# A minibinder against Cas2 from Ferrovum

## The starting design

The starting design was an 89-residue helical minibinder modelled against the CRISPR-associated endoribonuclease Cas2 from Ferrovum.

Target sequence: MRLWMICYDITDDHARREMEKLLYGFGEKVNFTVFECTLQARQFDALWQRMVALINEGSDSLRAYPLCTWCEERVAFEGRGRRPGLPIDWII

Starting design: SSREKIKKKASEIIEPYVKAGLGSEGFPSEEEQIKKHKETLEILKKYAKENGIEEISEKEIKEIASEELREIMRINLPKYFNKDYKKYQ

A model of the two together, with the target as the first chain:
């Protein structure tokens, strides 16, 4: 499990509403265009693919920032089921 | 209050770090974040001891620091990258 902070900049109103519907399924809106989601690596990968499908790369942007917090009980999972995380933000 | 003092000290350490990572220095790696968080925790523990704040546990200090990081990120993300931020204000 890792905390992700996701921020989007979407021009099209319909796509923006669809992004919000999608993100409400995974976490909560914490500010203007910002969501917080606590996800397993597999969940994040699936969410990312769905978010990118809503983005118009010519006009929009999508960023996801993995945050390490002091409160994480387990910071790594070894063996199958662990996926290499992106150590830095995802930018389209 | 003692909690508010810790929160304010945490913000003073974390806010410049977040702004640098969102800005030109680039967002820190997981390893860099872990190192920074350990350093920040030690600074906060020392601050609490030096100010006679004995009722706030290390666990609670970690919780305060975590919430401050999340709050600072929430506030600053739209400022740094959403082109409609000015209209939102």
């Amino acid at each position: 499990m890792r905390l992700w902070m996701i921020c989007y900049d979407i021009t099209d109103d319909h796509a923006r509403r669809e992004m919000e519907k999608l993100l409400y399924g995974f976490g909560e809106k914490v500010n203007f265009t910002v969501f917080e989601c606590t996800l397993q690596a597999r969940q994040f990968d699936a969410l990312w693919q769905r978010m990118v499908a809503l983005i118009n790369e010519g006009s929009d942007s999508l960023r996801a920032y993995p945050l390490c917090t002091w409160c994480e009980e387990r910071v790594a999972f070894e063996g199958r089921g662990r996926r290499p995380g992106l150590p830095i933000d995802w930018i389209i | 209050s003692s909690r508010e003092k810790i929160k304010k000290k945490a913000s003073e350490i974390i806010e410049p770090y977040v702004k640098a990572g969102l800005g030109s220095e680039g967002f820190p790696s997981e390893e860099e974040q872990i190192k920074k968080h350990k350093e920040t925790l030690e600074i906060l523990k020392k601050y609490a001891k030096e100010n006679g704040i004995e009722e706030i546990s290390e666990k609670e200090i970690k919780e305060i620091a975590s919430e401050e990081l999340r709050e600072i990120m929430r506030i600053n993300l739209p400022k740094y990258f959403n082109k409609d931020y000015k209209k939102y204000q």

The binder's helix 3 lay across the target's strands, helix 2 met the target's Cys68–Trp70 loop, and the tail reached the target's Asp9. Every structure and binding outcome here was computed, not measured. Each trial altered the best design so far, called the incumbent.

## Helix 3 and the tail

Trial 1 changed the tail's Lys83 to His. The lysine had made a salt bridge and a backbone hydrogen bond with the target's Asp9. The variant was predicted to bind far more poorly than the incumbent. It had no reliable pose, perhaps because histidine is shorter and mostly uncharged.

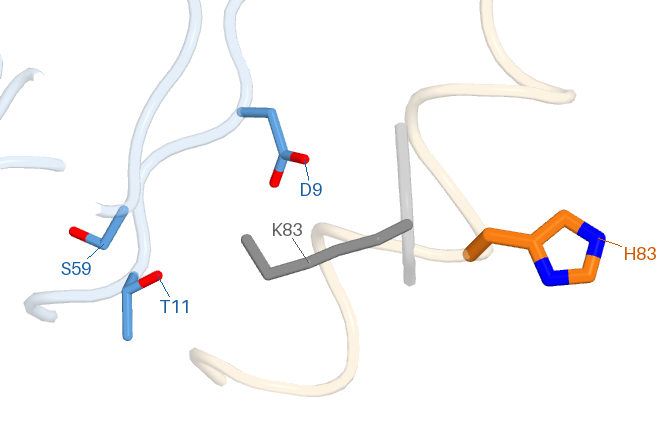
Lys83 to His on the earlier pose, near target Asp9 and Ser59, with the old side chain gray, the new one orange and target residues blue. Throughout, dashed lines are the polar contacts of just the one model drawn; the text goes by what most predictions agree on, which may be fewer bonds.

Trial 2 combined Lys62 to Arg and Phe81 to Met, both in helix 3, with Lys87 to Ala. Lys62 had touched the target's Trp70 and Phe81 its Arg63, while Lys87 had no lasting contact. The changes greatly weakened predicted binding. Placement became uncertain, and no single change could be blamed.

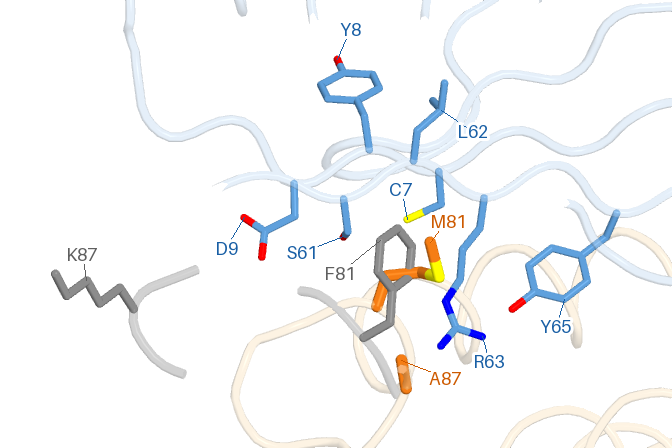
Phe81 to Met and Lys87 to Ala on the earlier pose, near target Arg63 and Tyr65.

Trial 3 made Arg74 to Leu, Pro78 to Gln and Asn82 to Ile. On the target, these residues had respectively paired with Glu36, rested against Phe32 and Val34, and hydrogen-bonded to Thr33 and the Tyr8 backbone. The computed verdict was strongly unfavorable. No dependable pose emerged, possibly because polar and nonpolar contacts were disturbed together.

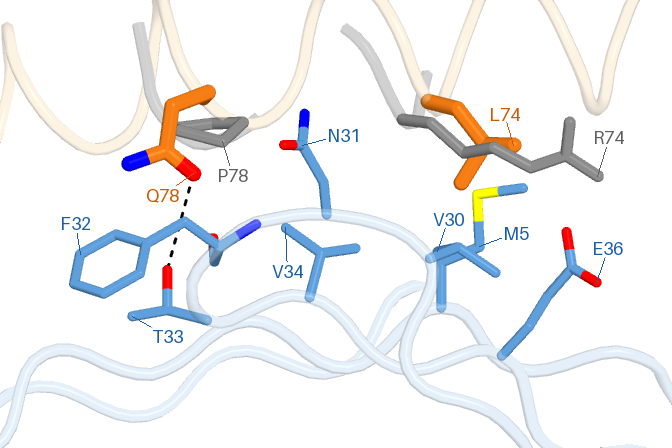
Arg74 to Leu and Pro78 to Gln, with target Phe32, Val34 and Glu36.

Trial 4 changed Lys83 to Ser, again replacing the partner of the target's Asp9. The prediction was sharply reduced binding. As with histidine, the pose was unresolved, suggesting that this site needed a long, positive side chain.

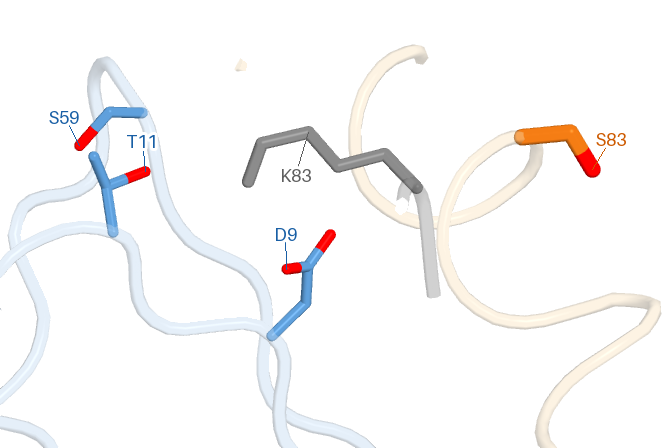
Lys83 to Ser on the earlier pose, near target Asp9 and Ser59.

## Around the target's Tyr65, Trp70 and Arg2

Trial 5 paired Leu22 to Ala with Phe27 to Trp. Both old residues had touched the target's Tyr65, and Phe27 also its Leu67. Modelled association was heavily disfavored relative to the incumbent. The model could not place the binder with confidence; shrinking one side chain and enlarging the other may have spoiled the fit.

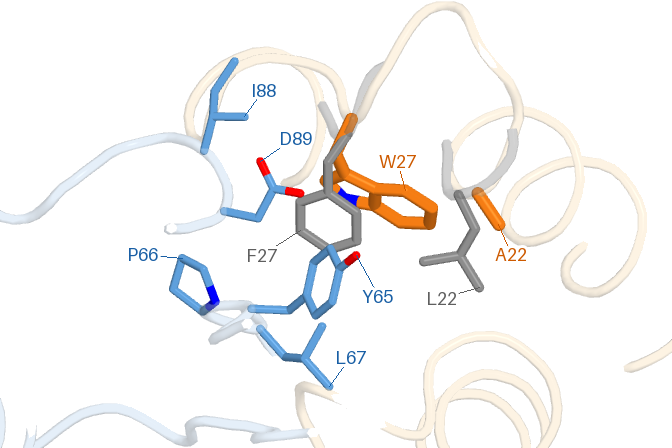
Leu22 to Ala and Phe27 to Trp on the earlier pose, near target Tyr65 and Leu67.

Trial 6 changed Ile14 to Glu in helix 1, where isoleucine had only grazed the target's Trp70. The variant was predicted to be on par with the incumbent and was not kept. Glutamate made no lasting contact, and the binder's His37 lost its backbone hydrogen bond to that tryptophan. Both lost contacts were apparently minor here.

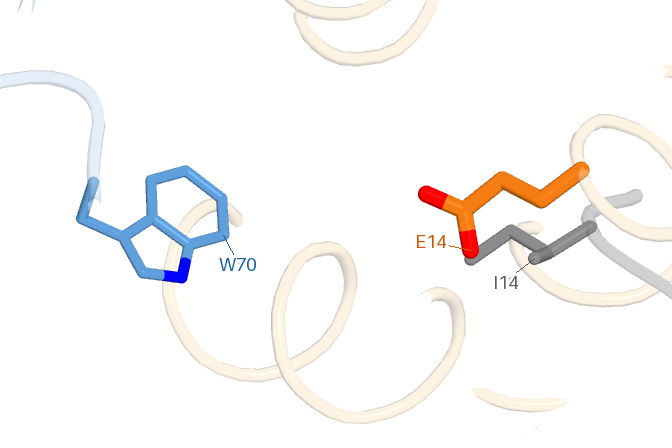
Ile14 to Glu, with target Trp70.

Trial 7 changed Glu30 to Trp in helix 2. The glutamate had formed a salt bridge with the target's Arg2 and touched its Cys68. The change severely weakened predicted binding. No trustworthy pose remained, plausibly because a bulky neutral ring could not replace the charge pair.

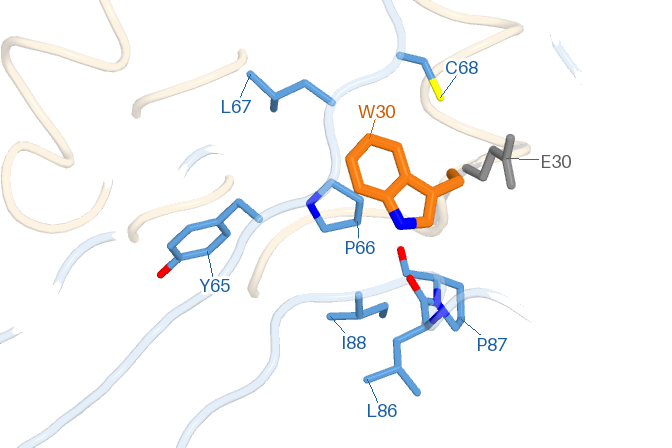
Glu30 to Trp on the earlier pose, near target Cys68 and Pro87.

Trial 8 joined Glu30 to Asp, at the same salt bridge, with Leu77 to Ala. The leucine had nestled among the target's Met5, Cys7, Val34 and Tyr65. The computed verdict was very unfavorable. The pose was indeterminate, and either shorter side chain might have fallen short of its partners.

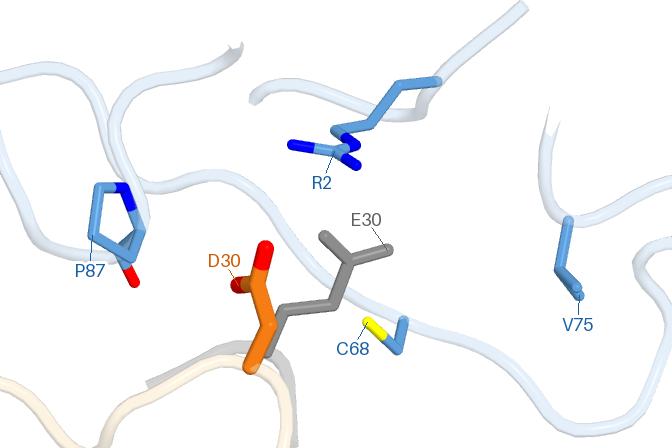
Glu30 to Asp on the earlier pose, near target Arg2 and Cys68.

Trial 9 made Leu69 to Tyr, Asn82 to Phe and Asp84 to Val. Leu69 had touched the target's Trp70, Asn82 had bonded to its Tyr8 and Thr33, and Asp84 had sat near its like-charged Asp9. The prediction was much reduced binding, without a settled pose. Any relief of repulsion was perhaps outweighed by added bulk or lost hydrogen bonds.

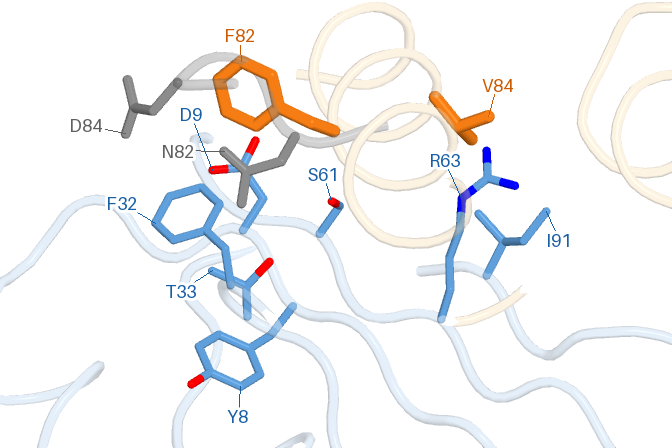
Asn82 to Phe and Asp84 to Val on the earlier pose, near target Tyr8, Asp9 and Thr33.

Trial 10 combined Lys62 to Met, beside the target's Trp70, with Leu77 to Met, in the nonpolar patch around its Val34. Predicted association was strongly disfavored. No credible pose formed. Flexible methionine may have fitted worse than branched leucine, but the two changes were not separated.

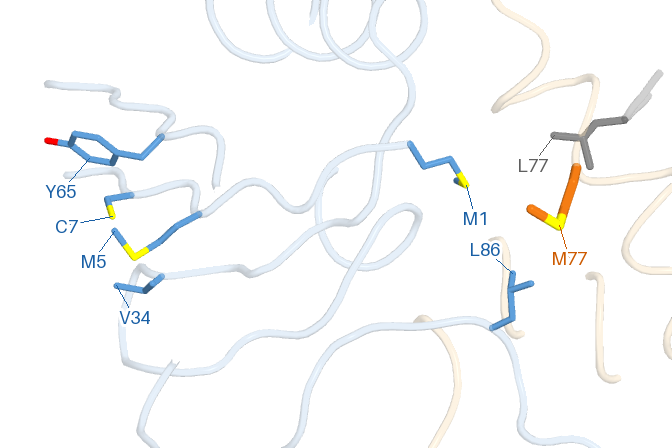
Leu77 to Met, with target Met5, Cys7, Val34 and Tyr65.

## Along the target's Pro66–Trp70 stretch

Trial 11 changed His37 to Met in helix 2. The histidine had touched and hydrogen-bonded to the target's Cys68 and Trp70. The variant was predicted to bind better and became the incumbent. Methionine only brushed Cys68, and the binder's Ala65 lost contact with Trp70, so the contacts did not explain the gain.

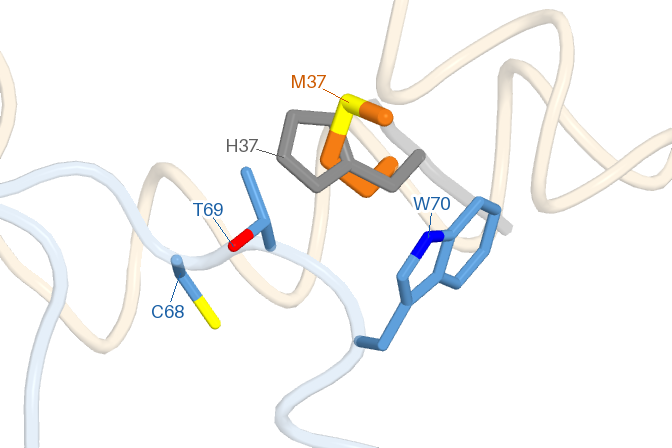
His37 to Met, with target Cys68, Thr69 and Trp70.

Trial 12 changed Met37 to Asn, replacing that light contact with the target's Cys68. The change greatly weakened predicted binding. With no reliable pose to inspect, the reason stayed unclear.

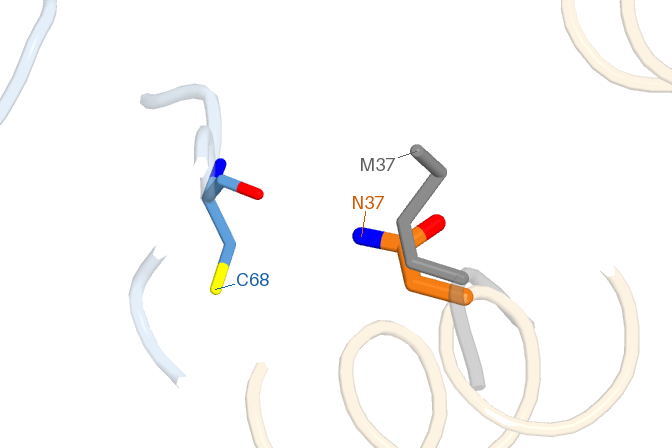
Met37 to Asn on the earlier pose, near target Cys68.

Trial 13 paired Phe27 to Tyr with Glu32 to Gln. The loop phenylalanine had lain against the target's Tyr65, Pro66 and Leu67, while Glu32 had no regular partner. The computed verdict was favorable, and both were carried forward. Tyrosine stayed against Tyr65 and Pro66 and hydrogen-bonded to the Pro66 backbone, and the binder's Glu30 gained contact with the target's Cys68. The added hydroxyl was a plausible cause, although Gln32, still without contacts, also removed a charge.

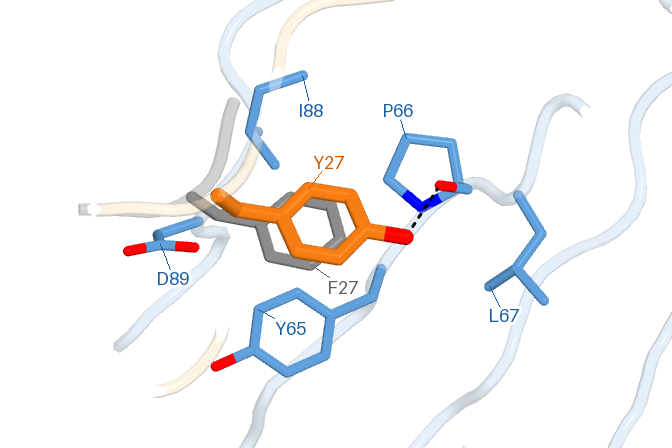
Phe27 to Tyr, with target Tyr65, Pro66 and Leu67.

Trial 14 made Met37 to Asn, Ala48 to Lys and Arg74 to Ala. In this incumbent, Met37 had touched the target's Thr69 and Trp70, Ala48 had no consistent contact, and Arg74 had met the target's Met5, Val30 and Asn31. The prediction was improved binding, and all three were kept.

Asn37 hydrogen-bonded to the target's Cys68 backbone and, through its own backbone, to Trp70. Ala74 retained the Val30 contact and the backbone bond to Asn31, while Lys48 made no lasting contact. The binder's Ile14, Thr40 and Ala65 gained contact with Trp70, though its Lys62 lost a backbone bond there. Since asparagine alone had fared badly in trial 12, its value probably depended on the other changes made since.

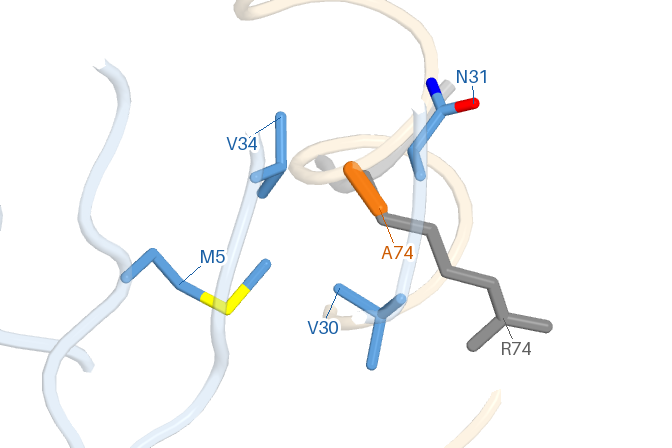
Arg74 to Ala, with target Met5, Val30 and Asn31.

Trial 15 changed Ser66 to Phe in helix 3. The serine had hydrogen-bonded to the backbone of the target's Trp70. Modelled association was heavily disfavored relative to the incumbent. The binder shifted, with phenylalanine meeting the target's Ile92, while its Ile14 and Thr40 left Trp70 and its Asn37 lost the bond to Cys68. The ring was probably too large for the serine's place.

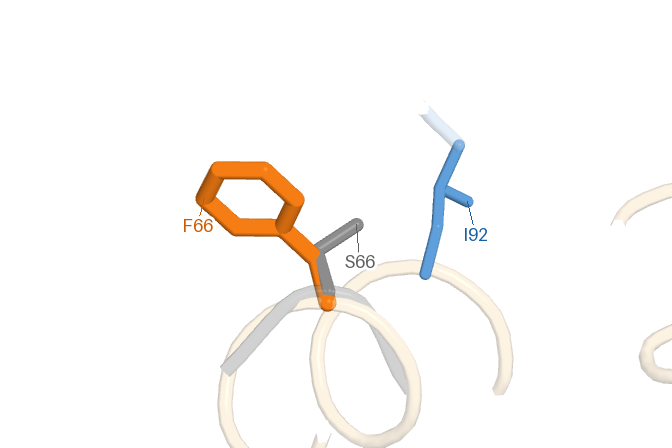
Ser66 to Phe with target Ile92, the old binder laid onto the new pose.

Trial 16 changed Glu30 to Asp alone. The glutamate had by then formed salt bridges with the target's Arg2 and Arg74. The variant was predicted to be a far poorer binder and had no definite pose. Charge was preserved, so reach probably mattered too.

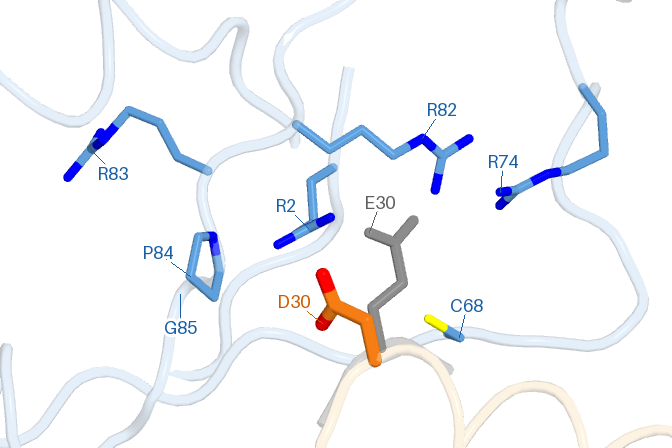
Glu30 to Asp on the earlier pose, near target Arg2 and Arg74.

Trial 17 combined Asn37 to His with Glu71 to Tyr. Asn37 had bonded to the target's Cys68 and Trp70, while Glu71 had no stable contact. The changes weakened predicted binding. Histidine touched and hydrogen-bonded to Trp70 but lacked the Cys68 bond, Tyr71 found no steady partner, and the binder's Ser66 lost its bond to Trp70. The lost bonds may explain the decline, though neither change was isolated.

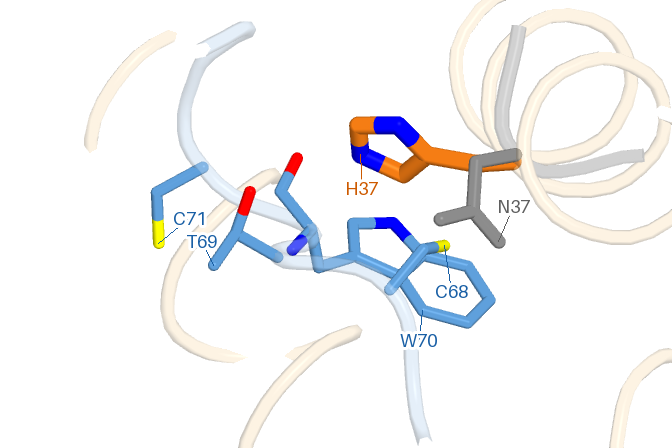
Asn37 to His, with target Cys68 and Trp70.

## What the target wants

The best design came from trial 14 and carried Tyr27, Gln32, Asn37, Lys48 and Ala74. It was predicted to bind far better than the start, with a confidently modelled interface.

Final design: SSREKIKKKASEIIEPYVKAGLGSEGYPSEEQQIKKNKETLEILKKYKKENGIEEISEKEIKEIASEELREIMAINLPKYFNKDYKKYQ

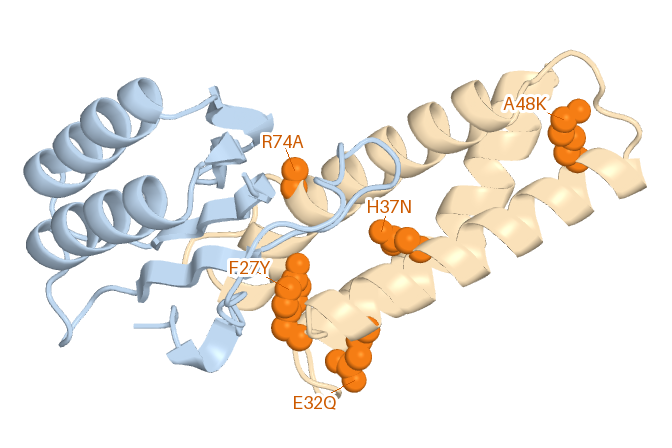
The final complex, with the target pale blue, the binder pale orange and side chains that differ from the start as orange spheres.

The predictions favored a long positive side chain, Lys83, against the target's Asp9, and a long negative one, Glu30, against its Arg2 and Arg74. Around the target's Pro66–Trp70 stretch, they favored designs with hydrogen bonds to exposed backbone, supplied by Tyr27, Gln33, Asn37 and a small Ser66. Position 37 depended on context, with methionine and asparagine each appearing in a gain.

The best model also surrounded the target's Trp70 with the binder's Thr40, Leu41, Lys62, Ala65 and Leu69. Nonpolar Met73, Leu77, Pro78 and Phe81 covered the target's strands, with Arg70 pairing with its Glu36 and Asn82 bonding to its Tyr8 and Thr33. These positions were changed only in combination or not at all, so their individual needs remained less certain. Binder position 74 did not require arginine.

The predictions argued most directly against shortening or neutralizing Glu30 or Lys83, and against a bulky ring at position 66.